The binder covered a largely nonpolar surface of a recombinase family protein from Bacillaceae, formed by a strand near the C terminus, the short helix and glycine-containing loop that follow it, and part of a more N-terminal helix. The binder was an antibody Fv with a heavy chain (HC) and a light chain (LC). All structures and binding effects were computed rather than measured, and may be mistaken.

Target sequence: MENQEIRAAIYCRTTANNYINLYDQQQKLKKYTNKMGITQIEIFQDMVNSQSFKNRPALNQLLQLTYEKQFDVVIIDSLSRISRYVKECEKICNELYKNNVTLIVHDLICGGSLYE

Starting design: VH: QVQLPESGPRLVKPSETLSLTCSVSGESISIESNAWTWIRQHPGKGLEWIGNIYASEKTYYSPSLKTRLTISIDTSKNQFYLRLNSATAADTAVYYCARLSLDFDKSTKRYHRDAVWGQGTTVTVSS VL: DIVMTQSPLSLPVTPGEPASISCRSSQSLSSVNGQYGLDWYLQKPGQSPQLLIYLGSNRASGVPDRFSGSGSGTYFTLKISRVEAEDVGVYYCMQSLTSPWTFGQGTKVEIK

Here is the predicted structure of the unmutated complex.
């Protein structure tokens, strides 16, 4: 049986200088993609600090690439990685949906909570 | 076919611990995507979520109960458990265990939920 | 906590006619992939609850197509296009978006 290769983007975000959390996010999500048989993976990551807590260049790049049809799936551990504001999360989720990009929220599958 | 019988004492004295076991048959309790869940229903009332546990042992508790509540899992016995300390008459209810799955289906690219409930067991807290 | 409020609480129905039950959340339920963390259950007399609709609008396996779910944000609806006698019982909405998971109060559906 032949399956289409899924092009996946992993997005991670942490607070400034929390490299351990960023690494843990990456490893958790890579383990999940391995279980799913997803081999075409690109990682996008942001680190928020006091001077740039709204500056998310990797997220912005990822969203542009999804508009350009470069990915089939975006994988995050929780919606809080995208934004702490529910309205912004809804806007981004709707844009991904309109562009036929599937969002996988890993904590829903293994953690039971959409926002953590 | 998945079945979730609840078992444990049906009569509990006030101040004692309410303890229930859910025995899982028909699938492994180790499936990571399953929320192993306790729900109760007071006489003549609606449903109340108590809490859930995952095979990872990650737990979530109802805030109103969490100071008295422990949910645990034993993968070798394919069982999960409810302990509610310091029982009162207000804990009298039908107790259900349930398996609430949430999986991502790669072929449809959509989340799928399924639910299996036990038959429920009545626990009365009385002298 | 997200409070789920159902309306009506009692719904007498005539077989063959449509029925509608609403569920309102105290805060917006986010969607993922067009799916909302809002489920509908039916508890028939003397039975455990059974899943009817999951994630806003998806019918569970074996559920007749006369059942449909819709809604977004804070307002969700379960519709039965033509009620049958076996549809009696108490209907509950539940949100599983954030802990704690919360149920509506229930809607008792019974034949007139």
């Amino acid at each position: 049986m032949e399956n289409q290769e899924i092009r996946a983007a992993i997005y991670c975000r942490t607070t400034a200088n929390n490299y351990i959390n960023l690494y843990d996010q990456q490893q958790k999500l890579k383990k999940y993609t391995n279980k799913m048989g997803i081999t075409q993976i690109e990682i996008f990551q942001d680190m928020v600090n006091s001077q740039s807590f709204k500056n998310r260049p990797a997220l912005n790049q990822l969203l542009q690439l999804t508009y350009e049809k470069q990915f089939d799936v975006v994988i995050i551990d929780s919606l809080s990685r995208i934004s702490r504001y529910v309205k912004e999360c809804e806007k981004i989720c709707n844009e991904l949906y309109k562009n036929n990009v599937t969002l996988i929220v890993h904590d829903l599958i293994c953690g039971g909570s959409l926002y953590e | 076919q998945v079945q979730l019988p609840e078992s444990g004492p049906r009569l509990v004295k006030p101040s004692e611990t309410l303890s229930l076991t859910c025995s899982v048959s028909g699938e492994s309790i180790s499936i990571e995507s399953n929320a192993w869940t306790w729900i109760r229903q007071h006489p003549g009332k609606g449903l109340e979520w108590i809490g859930n546990i995952y095979a990872s042992e990650k737990t979530y508790y109802s805030p109103s109960l969490k100071t008295r509540l422990t949910i645990s899992i034993d993968t070798s016995k394919n069982q999960f458990y409810l302990r509610l300390n310091s029982a009162t008459a207000a804990d009298t209810a039908v107790y259900y265990c349930a398996r609430l799955s949430l999986d991502f289906d790669k072929s449809t690219k959509r989340y799928h939920r399924d639910a299996v409930w036990g038959q429920g067991t009545t626990v009365t807290v009385s002298s | 906590d997200i409070v789920m409020t159902q309306s009506p609480l009692s719904l007498p129905v005539t077989p063959g006619e449509p029925a509608s039950i609403s569920c309102r959340s105290s805060q917006s339920l986010s969607s993922v992939n067009g799916q909302y963390g809002l489920d509908w259950y039916l508890q028939k007399p003397g039975q455990s609850p059974q899943l009817l609709i999951y994630l806003g609008s998806n019918r569970a396996s074996g559920v007749p197509d006369r059942f449909s779910g819709s809604g977004s944000g804070t307002y969700f609806t379960l519709k039965i296009s033509r009620v049958e006698a076996e549809d009696v019982g108490v209907y509950y909405c539940m949100q599983s978006l954030t802990s704690p998971w919360t149920f509506g109060q229930g809607t008792k559906v019974e034949i007139k």

Numbering is sequential along each chain, and residues without an HC or LC label belong to the target. Each trial modified the best design so far and was compared with it.

In the first trial, HC Y60F was computed to be favorable and was kept. The tyrosine, in CDR-H2, had hydrogen-bonded to the backbone of Gly111, whereas phenylalanine lay against Gly111 and Ser113. Glycine leaves the backbone accessible to a flat ring, and this packing apparently outweighed the lost bond.

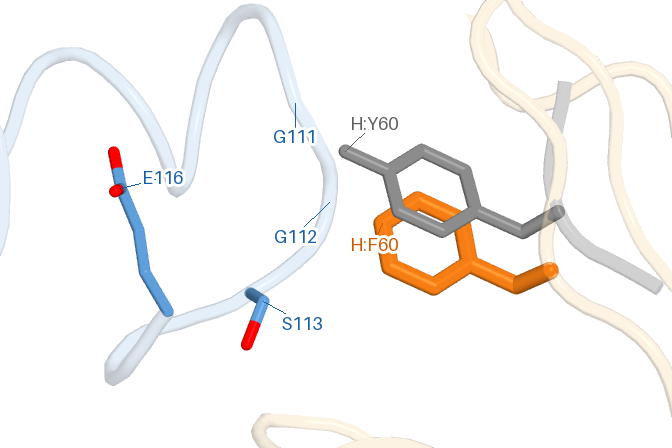
HC Y60F beside Gly111, Gly112 and Ser113, with the old side chain gray, the new one orange and target residues blue. Throughout, dashed lines are the polar contacts of just the one model drawn; only those that persist from model to model count as bonds in the text.

HC K106L, in CDR-H3, was also computed to be favorable and was carried forward. Lysine had touched Ile6 and Ile38 and bonded to the Met36 backbone. Leucine gave up that bond but settled among Asn3, Ile6, Met36 and Ile38, a mostly hydrophobic patch that probably suited an uncharged side chain.

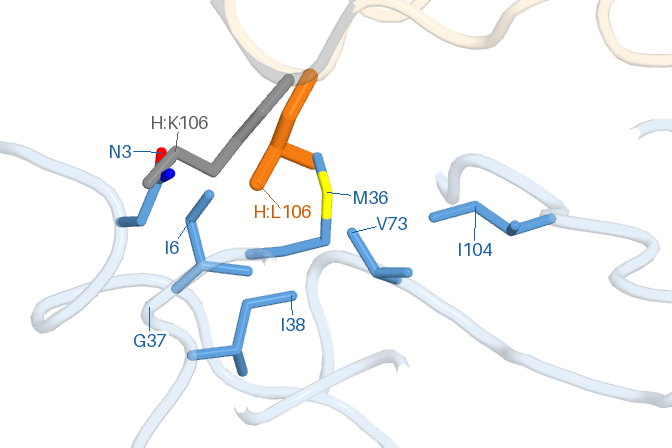
HC K106L with Asn3, Ile6, Met36 and Ile38.

Combining HC F60Q and L106F with LC N33W and T98M was computed to be strongly unfavorable. HC Phe106 reached additional residues, including Val73 and Ile104, but the binder shifted. HC Gln60 only grazed Gly112, LC Trp33 lacked the asparagine's bond to the Leu103 backbone, and LC Met98 lost the threonine's contact with Tyr115. No single substitution could be blamed.

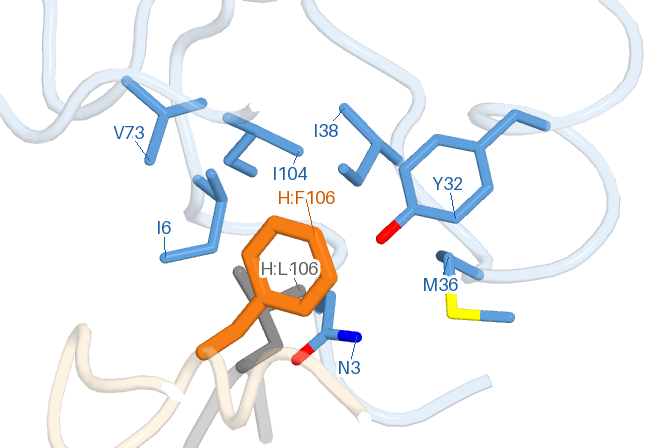
HC L106F with Ile6, Tyr32, Met36, Val73 and Ile104.

For LC S31A, the computed effect was strongly unfavorable. Serine had only brushed Cys93, as alanine did Leu114, so direct contacts explained little. The cost may have been indirect, since HC Tyr111 lost its bond to the Leu103 backbone and LC Leu97 left Leu108.

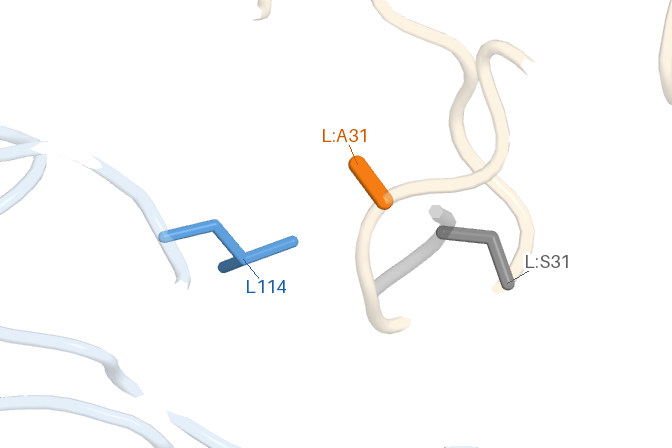
LC S31A near Leu114.

LC N33Q was computed to be highly unfavorable. The longer amide kept the backbone bond to Leu103 but no longer packed against that residue. HC Phe104, HC Lys109 and LC Leu97 also lost contacts, suggesting that the extra length was poorly accommodated in this background.

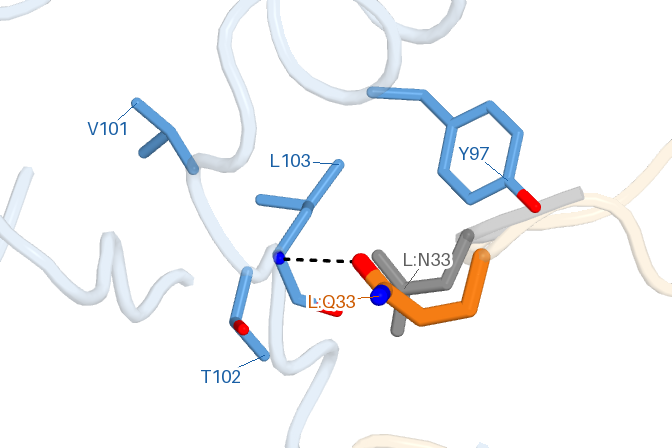
LC N33Q with Tyr97, Val101, Thr102 and Leu103.

The next trial, HC F60L, was computed to be unfavorable. In the best design so far the phenylalanine rested on Gly112, while leucine scarcely reached Gly111 or Gly112. A branched side chain seemed a poorer match for this loop than a flat ring.

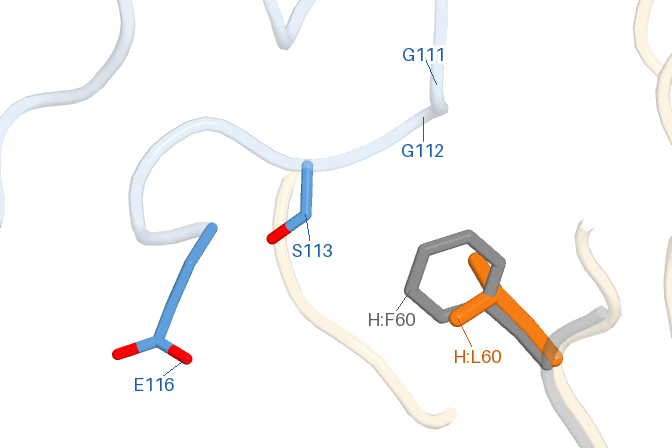
HC F60L beside Gly111, Gly112 and Ser113.

Together, HC S33T, HC F104V and LC N33Q were computed to be favorable, and all were retained. HC Thr33 packed against Ile109, which serine had hardly reached. HC Val104 kept Ile104 but released Thr102 and Ile109, and LC Gln33 added Tyr97 while preserving the Leu103 backbone bond. HC Glu32 also gained a salt bridge to Lys31. Because LC N33Q alone had been costly, its effect evidently depended on context, perhaps on room left by the smaller valine.

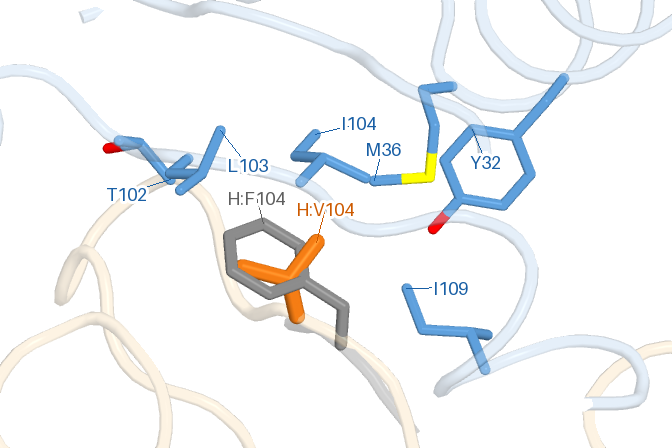
HC F104V with Thr102, Ile104 and Ile109.

HC Y111W with LC Q33I and G34I was computed to be strongly unfavorable. HC Tyr111 had bonded to the backbone of Leu103 and Val105, and LC Gln33 to that of Leu103. Their replacements offered only nonpolar contacts, while LC Ile34 merely skimmed Leu108. Added hydrophobic bulk probably could not compensate for leaving the strand's backbone without these partners.

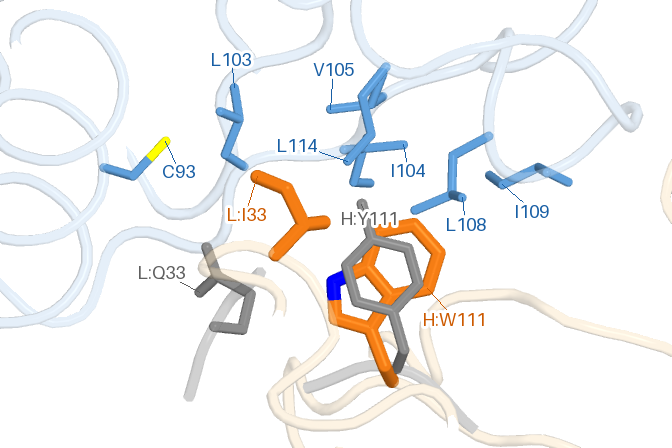
LC Q33I and HC Y111W near Leu103, Val105 and Leu108, with the old binder superposed on the new pose.

A trial of HC Y54W, L102E and K109H with LC G34R was computed to be very unfavorable. No reliable binding arrangement emerged, so the new contacts were unknown. Previously HC Tyr54 had covered Cys110 and Gly111, HC Leu102 had met Leu108, and HC Lys109 had bonded to Asn100. Placing a charge beside Leu108 was one plausible cost.

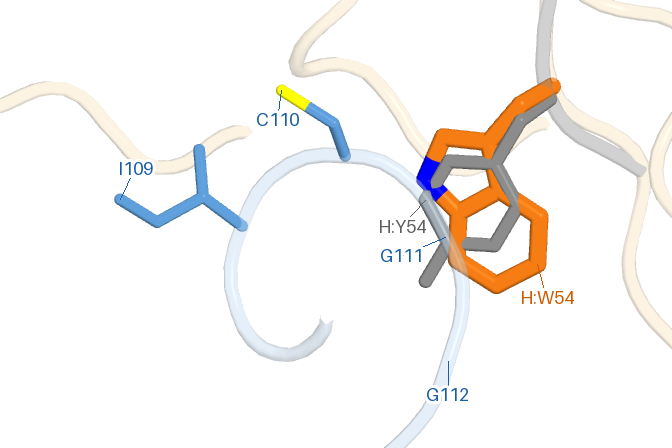
HC Y54W near Cys110 and Gly111, with the variant superposed on the earlier pose.

The computed effect of HC D103S, V104Y and L106K was likewise strongly unfavorable, and the binder could not be placed with confidence. These substitutions removed the aspartate that bonded to Tyr32, enlarged the residue facing Ile104, and returned a charge to the patch around Ile6, Met36 and Ile38.

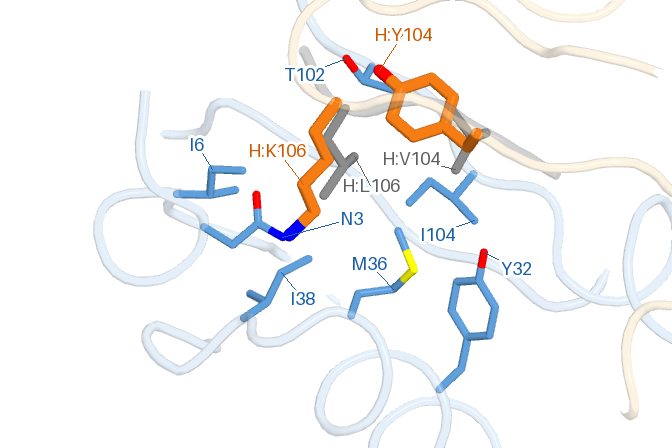
HC L106K and V104Y near Ile6, Met36 and Ile104, with the variant overlaid on the earlier pose.

LC G37L was computed to be essentially neutral and was not adopted. Neither glycine nor leucine made a lasting contact with the target, and gains elsewhere in the interface were accompanied by losses.

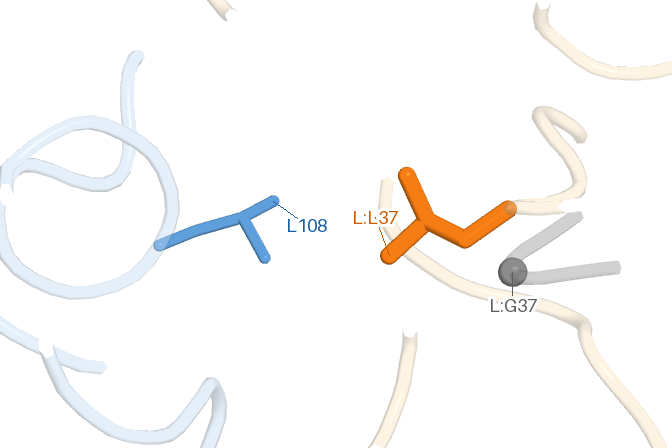
LC G37L near Leu108.

HC E32Q, S56A, L102H and D103Y were jointly computed to be highly unfavorable. The salt bridge to Lys31, the leucine's packing against Leu108 and the hydrogen bond to Tyr32 all disappeared. The binder moved, leaving HC Gln32 and HC Ala56 in glancing contact with Met47, possibly because several anchors were removed at once.

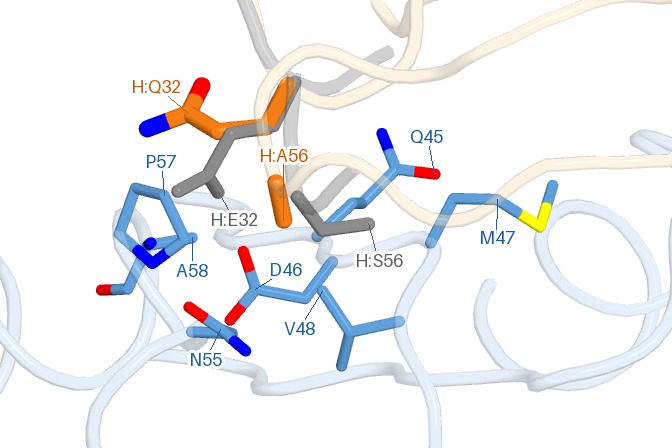
HC E32Q and S56A near Asp46, Met47 and Val48, with the old binder overlaid on the new pose.

HC S30T, A55S and F60H with LC G37L were computed to be favorable and entered the best design so far. HC His60 kept the ring contact with Gly112 and added a bond to the Gly111 backbone, as a flat but polar side chain can. LC Leu37 now reached Leu108, whereas HC Thr30 and HC Ser55, like their predecessors, made no stable contact. The histidine was a plausible contributor, but its effect was not isolated.

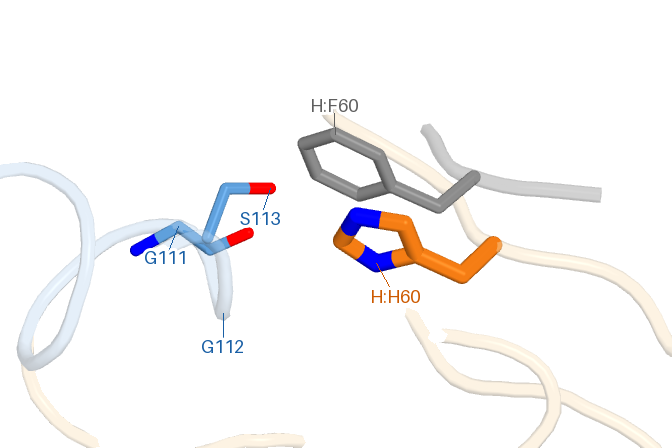
HC F60H beside Gly111, Gly112 and Ser113.

HC Y54N was computed to be unfavorable. Tyrosine had spanned Cys110, Gly111 and Gly112 and bonded to the Gly112 backbone. Asparagine offered only a bond to the Cys110 backbone, and the binder shifted, suggesting that a small polar group could not replace the ring.

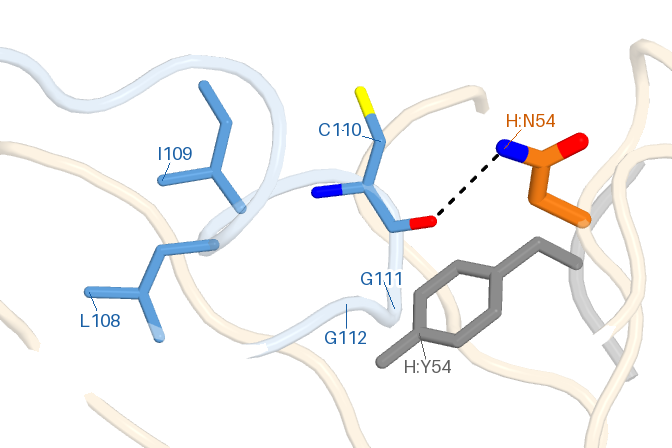
HC Y54N with Cys110, Gly111 and Gly112.

With HC Y111G, the computed result was strongly unfavorable. Glycine preserved neither the backbone bonds to Leu103 and Val105 nor the packing against Ile109. As a lone substitution, it gave the clearest evidence that this tyrosine anchored CDR-H3 to the strand.

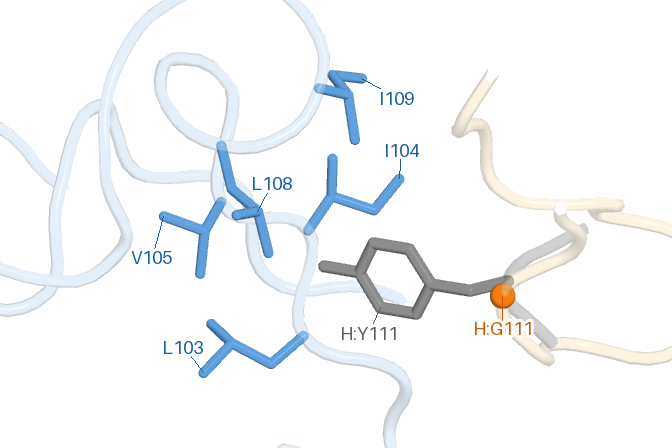
HC Y111G with Leu103, Val105 and Ile109.

The combination of HC I31T, D103S and V104Y was computed to be very unfavorable. HC Tyr104 gained a hydrogen bond to Thr102, but HC Ser103 lost the aspartate's bond to Tyr32, and HC Lys109 lost contacts with Asp72 and the Asn100 backbone. HC position 31 stayed out of the interface. HC D103S and V104Y had again fared poorly together, although their effects could not be separated.

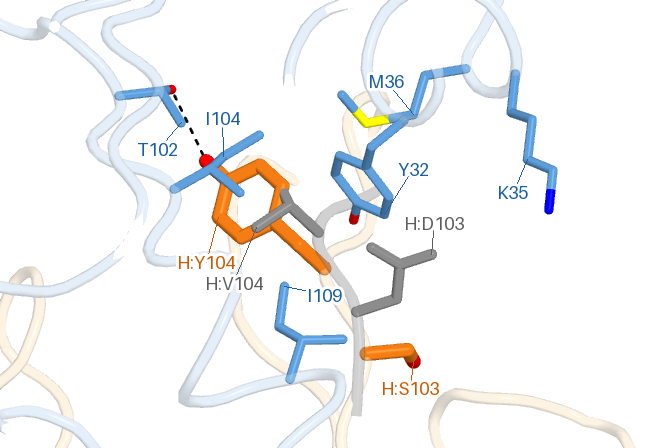
HC V104Y and D103S with Tyr32, Thr102 and Ile104.

HC Y54L was computed to be unfavorable. Leucine still touched Cys110 and Gly111 but lost both the packing and the hydrogen bond at Gly112, and the binder moved. Taken with the asparagine variant, this implied that the site preferred a broad ring with a polar tip.

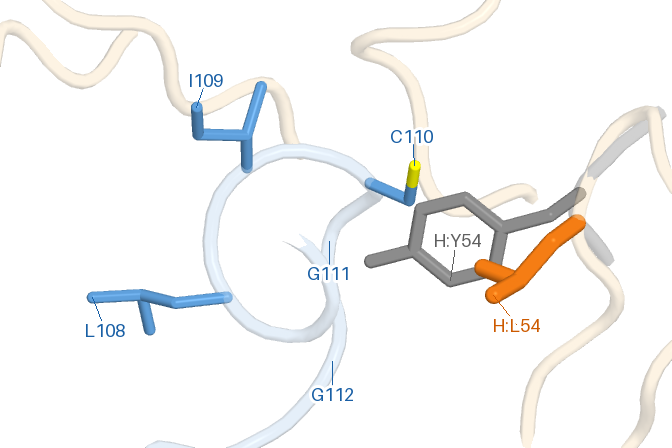
HC Y54L with Cys110, Gly111 and Gly112.

The best design overall came from the thirteenth trial and carried HC S30T, S33T, A55S, Y60H, F104V and K106L with LC N33Q and G37L. It was computed to be far more favorable than the starting design, and its interface was predicted with confidence.

Final design: VH: QVQLPESGPRLVKPSETLSLTCSVSGESITIETNAWTWIRQHPGKGLEWIGNIYSSEKTHYSPSLKTRLTISIDTSKNQFYLRLNSATAADTAVYYCARLSLDVDLSTKRYHRDAVWGQGTTVTVSS VL: DIVMTQSPLSLPVTPGEPASISCRSSQSLSSVQGQYLLDWYLQKPGQSPQLLIYLGSNRASGVPDRFSGSGSGTYFTLKISRVEAEDVGVYYCMQSLTSPWTFGQGTKVEIK

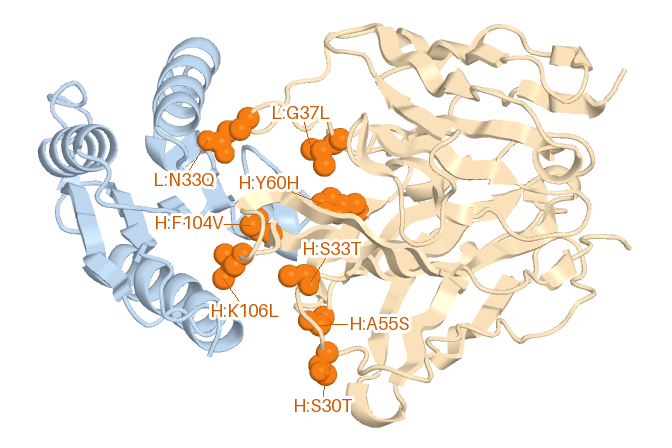
The final complex, with the target pale blue, the binder pale orange and side chains that differ from the start shown as orange spheres.

The predictions favored a binder that paired hydrogen bonds to the target's backbone with nonpolar side chains of moderate size. HC Tyr111 and LC Gln33 supplied those bonds along the strand around Leu103, although the glutamine helped, if at all, only alongside other substitutions. The loop at Gly111 and Gly112 preferred flat rings, with tyrosine at HC 54 and histidine or phenylalanine at HC 60. Aliphatic residues at HC 102, 104 and 106 suited Leu108, Ile104 and the Met36 patch, respectively, while the acidic HC Glu32 and HC Asp103 engaged Lys31 and Tyr32. The predictions argued against removing these rings or replacing LC Ser31 with alanine. Less certainly, since the evidence came mostly from combined substitutions, they also argued against placing charges on the hydrophobic patches or trading backbone hydrogen bonds for bulk.